Scientist: The target is the divalent-cation tolerance protein CutA from an Acidobacteriota bacterium: MTEDGSEAVVAWTTWPAGGDVRGFARVLVEERLAACVTAQLPVRSVYRWRGAIEEDREQLVMIKTTRDRIAALRDRMGKLHPAEVPELVVVPVVDGNPAYLAWVAESTRNA

The starting nanobody, numbered sequentially along its chain, is: QVQLQESGGGLVQAGGSLRLSCAASGNTSGISKMGWYRQAPGKEREFVAAIPSEDYTIYADSVKGRFTISRDNAKNTVYLQMNSLKPEDTAVYYCASENRRYWGQGTQVTVSS

Backbone model:
């Protein structure tokens, strides 16, 4: 793990099917909490909830950002995301196009 | 335990307006995010609007620009102002809280052409 915390990560969350995710994405990019936010068309999720297997339709949302932004992103999602406990899962980027990854780091600086 | 009660539904002509209310009662000390969903007969329940915080609102693409969600924290109540109603808005409208853990009984909105 680097000391500067600027290493790229991908954070995943979900959004209501049919809900306008563009406003959420715009806030994250404008506030430099993310370099890029990409939402997919609705997919079906299957999970256990209160003892039963449930299915739901939702948009899968990919957030490209840096490790040192995650705490702020988590806090901001508490005010922007419709779920009481928003899904937020973070995975490291282990390799990629160096110029692209540098752009991710630059885009999350100097909020 | 929390109870949610919708009100304000009814029959309205296309182009008209209605205002829905959802009051939360019971042990509501942790409720901070409430939203609206709707379900037409034979269709899946769909998201309409949510107000995750005082400064942010979320709408379905199909209602954006026509519907406005708001809330009164002192009353634990959210409102849905529905303008420029279309027959396609005909549905039972539900409010929900706590990751859709609690649901109201629903209020019927019927928009005639």

Where does it sit?

Colleague: Mainly against the target's helix at Gly78 to Leu80 and the following loop, His81 to Glu84. It also reaches the target's Trp15 to Phe24 stretch and the region around Arg50 and Asp56. All structures and binding changes here are computed predictions, not laboratory measurements. Each design is compared with the baseline, the best so far.

Scientist: What about Y56R/R101A? The binder's Tyr56, in CDR2, hydrogen-bonds to the target's Gly23 and Phe24 backbone and rests on Leu80. Its Arg101, in CDR3, lies near the target's like-charged Arg50.

Colleague: That design is expected to be a much weaker binder. It has no reliable placement, and the mutations' effects can't be separated.

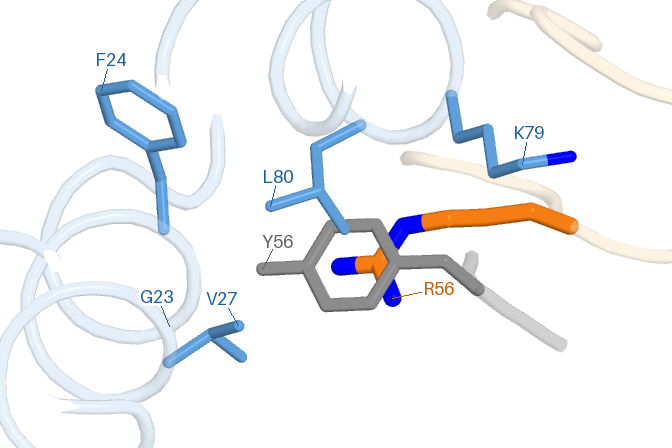
Y56R near the target's Gly23, Phe24 and Leu80, with the old side chain gray, the new one orange and target residues blue. Only one of the repeated predictions is pictured each time, with dashes for its possible hydrogen bonds; some don't hold up in repeat predictions, and the text doesn't count them.

Scientist: And Y56R/N99A? Asn99, in CDR3, touches the target's Ala83 and Glu84 and hydrogen-bonds to the Glu84 and Val85 backbone.

Colleague: Again we expect a much weaker binder, with uncertain docking. The shared Y56R is a suspect, though neither design isolates it.

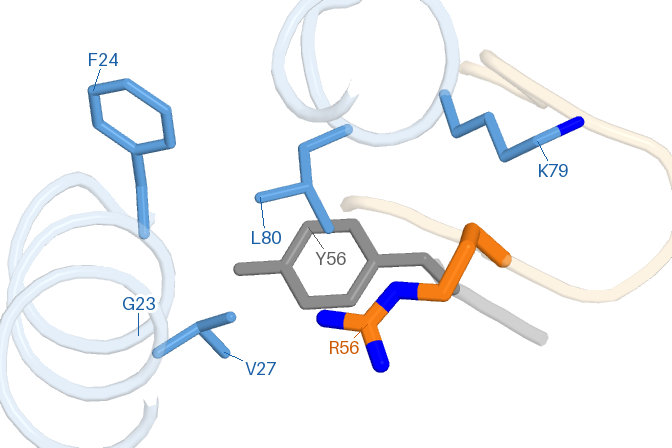
Y56R beside the target's Gly23, Phe24 and Leu80.

Scientist: S32A removes a CDR1 hydroxyl that hydrogen-bonds to the target's Glu84. Does it matter?

Colleague: Predicted binding is about the same, so Ser32 stays. Alanine only grazes Glu84, while the binder's Arg100 and Arg101 gain hydrogen bonds to the target's Tyr47 and Arg50. The serine's bond seems dispensable, or compensated.

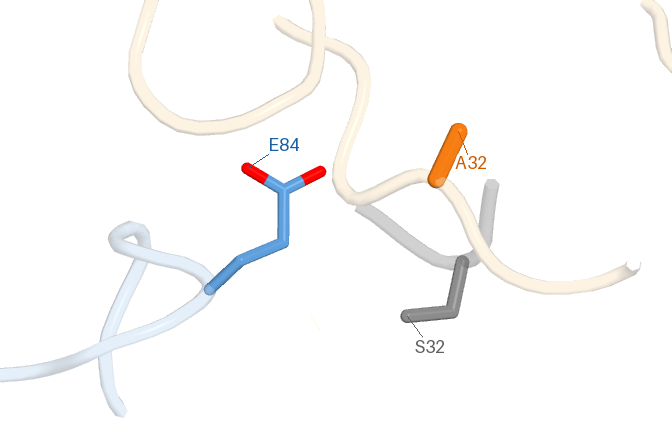
S32A beside the target's Glu84.

Scientist: Take Y56N/I58F. Besides the tyrosine, it changes CDR2's Ile58, which lies against the target's Trp15 and Pro82.

Colleague: A far weaker binder is expected, with no dependable pose. Asparagine may cover Leu80 poorly, or phenylalanine may crowd its neighbors.

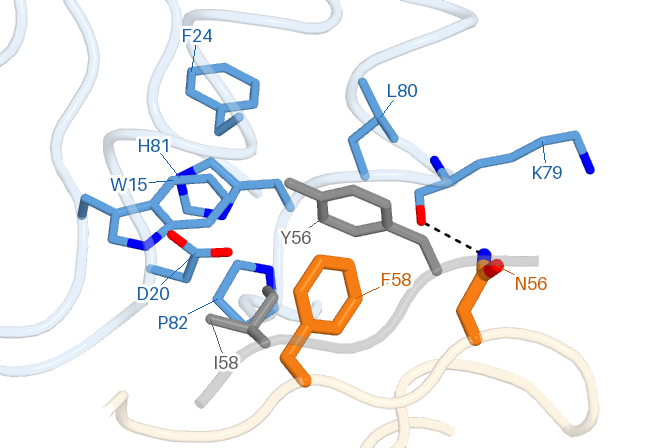
Y56N/I58F among the target's Trp15, Phe24, Leu80 and Pro82.

Scientist: How about K33L/S53D? Lys33, in CDR1, hydrogen-bonds to the target's backbone at Gly78, His81 and Ala83 and lies along Pro82 to Glu84. Ser53, in CDR2, touches the target's Lys79 and bonds to its backbone.

Colleague: It's expected to be a much weaker binder, and its position is unresolved. Leucine can't donate lysine's hydrogen bonds, and aspartate may dislike the carbonyls at a helix end. Either could be responsible.

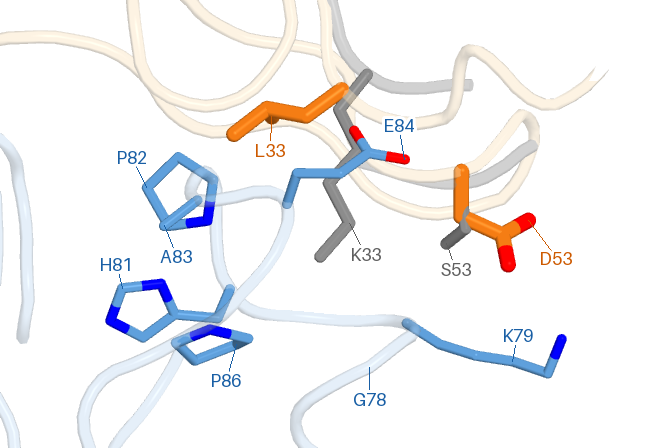
K33L/S53D laid onto the baseline's pose, near the target's Gly78, Lys79, His81 and Ala83.

Scientist: And S53T, which keeps a hydroxyl at that Lys79 contact?

Colleague: The expectation is a weaker binder. Threonine touches Lys79 without the hydrogen bond, and the binder's Pro52 and Lys64 lose packing with the target's Pro82 and Asp20. The added methyl probably disturbs a close fit.

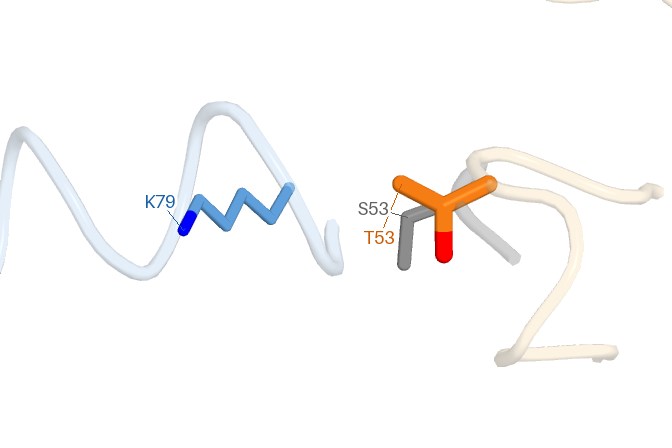
S53T beside the target's Lys79.

Scientist: What does Y56K do to the contact with Gly23, Phe24 and Leu80?

Colleague: This single mutation is expected to give a far weaker binder, with no convincing pose. A flexible, charged chain probably can't replace a ring that covers Leu80 while holding a hydroxyl to the backbone.

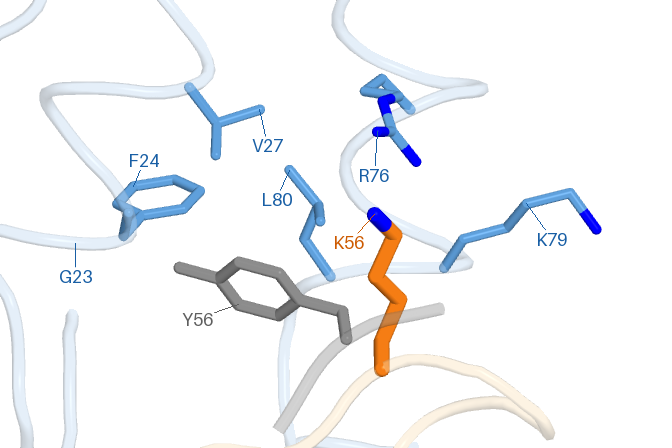
Y56K near the target's Gly23, Phe24 and Leu80.

Scientist: Consider K33T/E98P. Lys33 has those backbone bonds, while Glu98, in CDR3, just brushes the target's Glu84.

Colleague: We expect a much weaker binder. Pro98 meets Ala83 and Glu84, but Thr33 makes no lasting contact, and the binder's Ser32 loses its bond to Glu84. Threonine is probably too short, although proline may also distort CDR3.

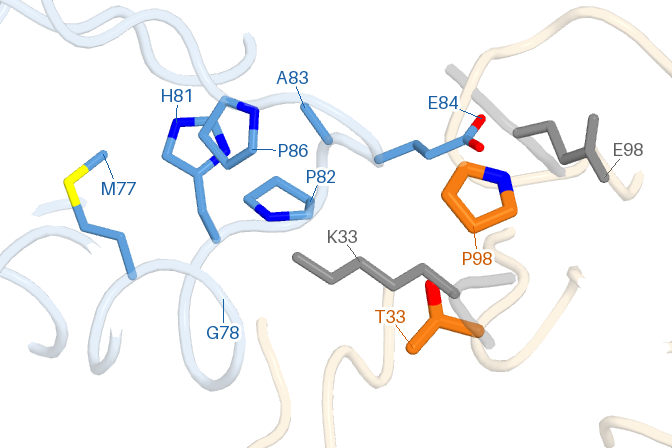
K33T/E98P near the target's Gly78 and His81 to Glu84.

Scientist: What of S32D/S53Y, changing the serines that bond to Glu84 and Lys79?

Colleague: That is expected to be a far weaker binder, and it can't be placed reliably. Aspartate could repel Glu84, and tyrosine could be too bulky beside the helix.

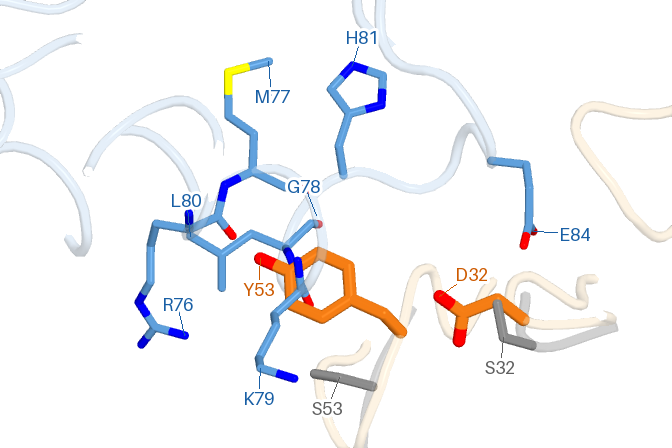
S32D/S53Y laid onto the baseline's pose, near the target's Lys79 and Glu84.

Scientist: How about E98M/R101D? Glu98 brushes the target's Glu84, and Arg101 sits near its Arg50.

Colleague: This is expected to be a stronger binder, and it becomes the baseline. Met98 lies against the target's Pro82, and Asp101 forms a salt bridge with Arg50, though Lys33 and Asn99 give up some loop contacts. Trading like-charge neighbors for nonpolar packing and attraction plausibly helps, but neither mutation is isolated.

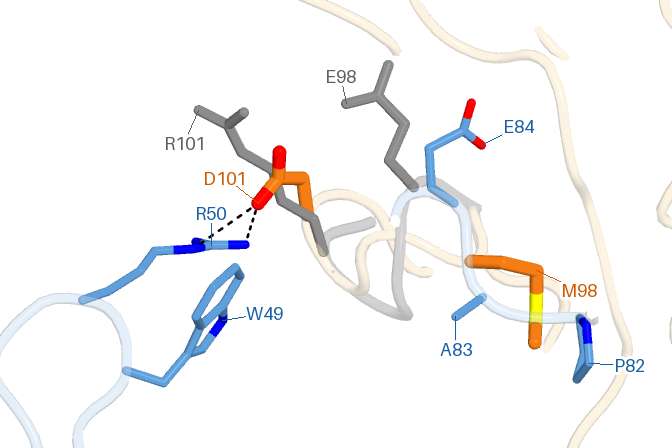
E98M/R101D near the target's Arg50, Pro82 and Glu84.

Scientist: Then M98F/D101Y, with aromatics replacing that Pro82 contact and Arg50 bridge?

Colleague: A weaker binder is expected. Phe98 touches Glu84 instead, and Tyr101 lies against the target's Trp49 and Arg50. The new packing apparently doesn't repay the lost pairings.

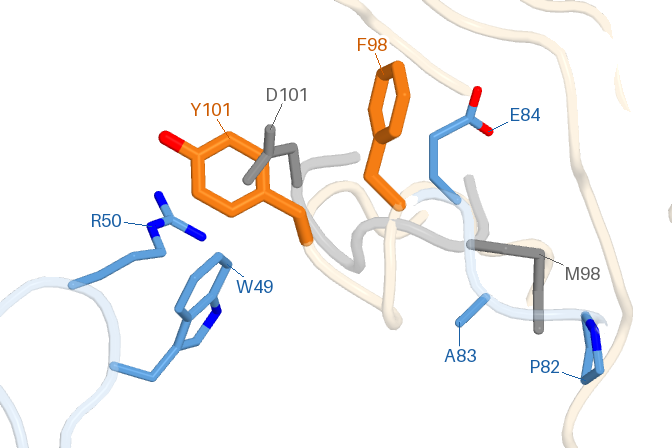
M98F/D101Y near the target's Trp49, Arg50, Pro82 and Glu84.

Scientist: And Y56E? In this baseline, Tyr56 bonds to the Phe24 backbone and rests on Leu80.

Colleague: It's expected to be a much weaker binder. Glutamate still touches Leu80 and gains a salt bridge with the target's Arg76, but loses the backbone bond. With Y56K, that suggests neither charge substitutes for the ring and hydroxyl.

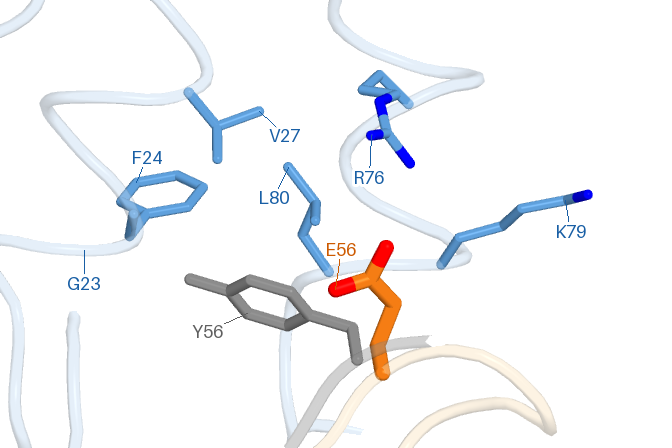
Y56E near the target's Phe24, Arg76 and Leu80.

Scientist: What about N99S, where Asn99 now just lies against Glu84?

Colleague: Binding is expected to be essentially unchanged, so Asn99 stays. Serine keeps the contact, suggesting the amide isn't needed.

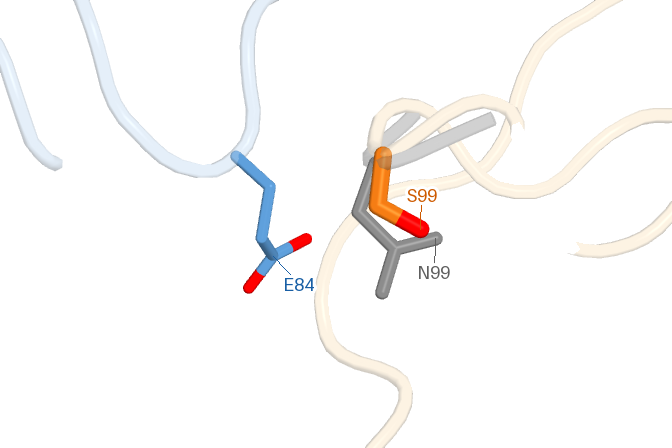
N99S beside the target's Glu84.

Scientist: And S53F, at the serine bonded to the Lys79 backbone?

Colleague: Expect a far weaker binder, with no trustworthy docking. Phenylalanine lacks the hydroxyl, and since even threonine is unfavorable, space is probably tight.

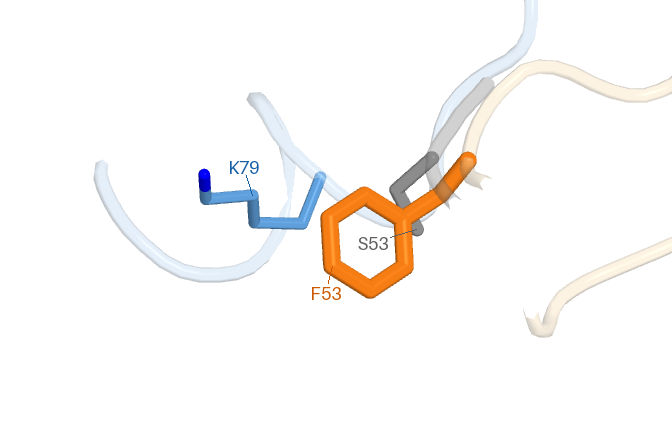
S53F beside the target's Lys79.

Scientist: How does G30P/R100Y fare? Gly30, in CDR1, skims Glu84. Arg100, in CDR3, hydrogen-bonds to the target's Tyr47 and forms a salt bridge with its Asp56.

Colleague: It is expected to be a weaker binder. Pro30 has no persistent contact, and Tyr100 merely touches Asp56. Losing the charge pair is a likely cost, though proline could also reshape CDR1.

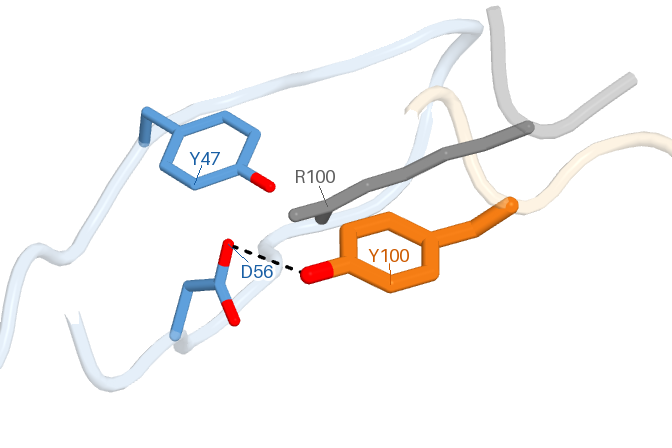
G30P/R100Y, showing position 100 near the target's Tyr47 and Asp56.

Scientist: What about P52M? Pro52, in CDR2, nestles against the target's Leu80, His81 and Pro82.

Colleague: Here we expect a weaker binder. Methionine keeps only Pro82, while the binder's Ser53 leaves Lys79 and Tyr56 loses its Phe24 bond. Proline's compact ring probably positions the surrounding loop.

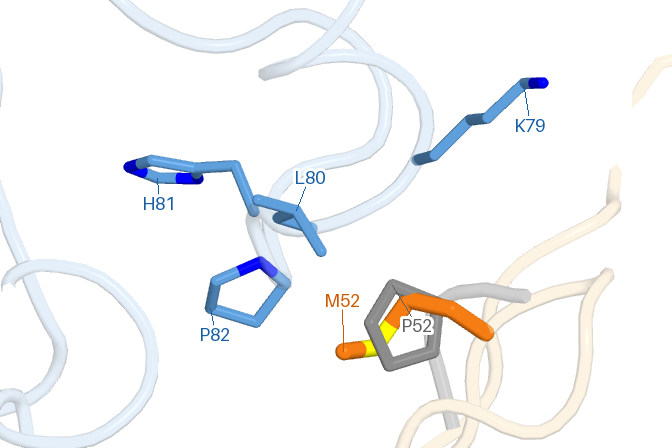
P52M near the target's Lys79 to Pro82.

Scientist: And K33Y, at the lysine bonded to the Gly78, His81 and Ala83 backbone?

Colleague: A much weaker binder is expected, without a settled pose. Lysine's slender chain likely delivers its positive amine to carbonyls clustered at the helix end, which tyrosine can't mimic. The leucine and threonine designs fit that reading.

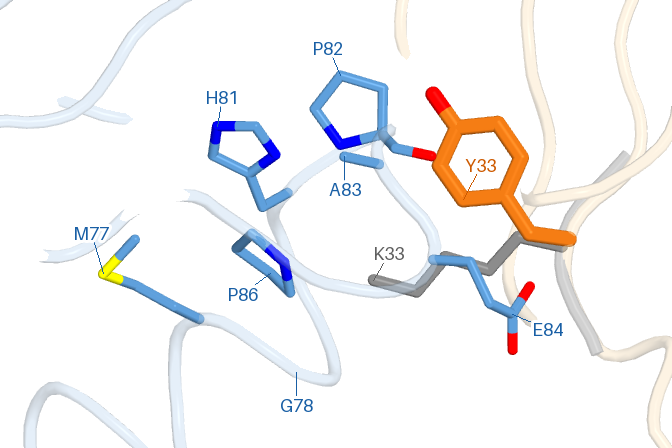
K33Y laid onto the baseline's pose, near the target's Gly78, His81 and Ala83.

Scientist: What about I58V, shortening the side chain against Trp15 and Pro82?

Colleague: That is expected to be a stronger binder, and it becomes the baseline. Valine keeps Trp15 and releases Pro82, which the binder's Ala50 now touches. The smaller side chain may let CDR2 settle closer.

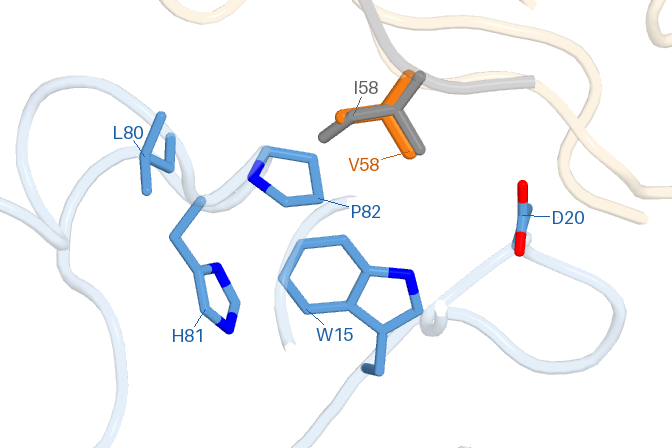
I58V near the target's Trp15 and Pro82.

Scientist: Which design is best overall?

Colleague: I58V/E98M/R101D, which has a confidently predicted interface and is expected to be a much stronger binder than the start: QVQLQESGGGLVQAGGSLRLSCAASGNTSGISKMGWYRQAPGKEREFVAAIPSEDYTVYADSVKGRFTISRDNAKNTVYLQMNSLKPEDTAVYYCASMNRDYWGQGTQVTVSS

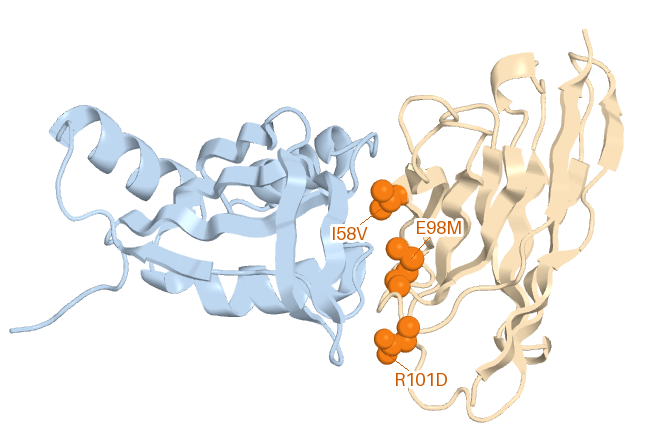
The final complex, with the target pale blue, the binder pale orange and side chains differing from the start as orange spheres.

Scientist: So what does this target want?

Colleague: The predictions favor a close fit around its Gly78 to Glu84 stretch. On the binder, that means Lys33 for the backbone carbonyls, compact Pro52, a small hydroxyl at Ser53, and Tyr56 covering Leu80 while bonding to Phe24. They prefer valine at 58 against the target's Trp15, and methionine at 98 against Pro82 together with aspartate at 101 facing Arg50. Keeping Arg100 opposite the target's Asp56 also looks favorable.

The binder's framework contacts, including Glu44, Asp61 and Lys64 pairing with the target's Arg44, Arg22 and Asp20, remain untested. Binder positions 32 and 99 tolerate alanine and serine, respectively. The predictions argue against replacing Lys33, enlarging 52 or 53, putting a charge at 56, or making 98 and 101 aromatic together.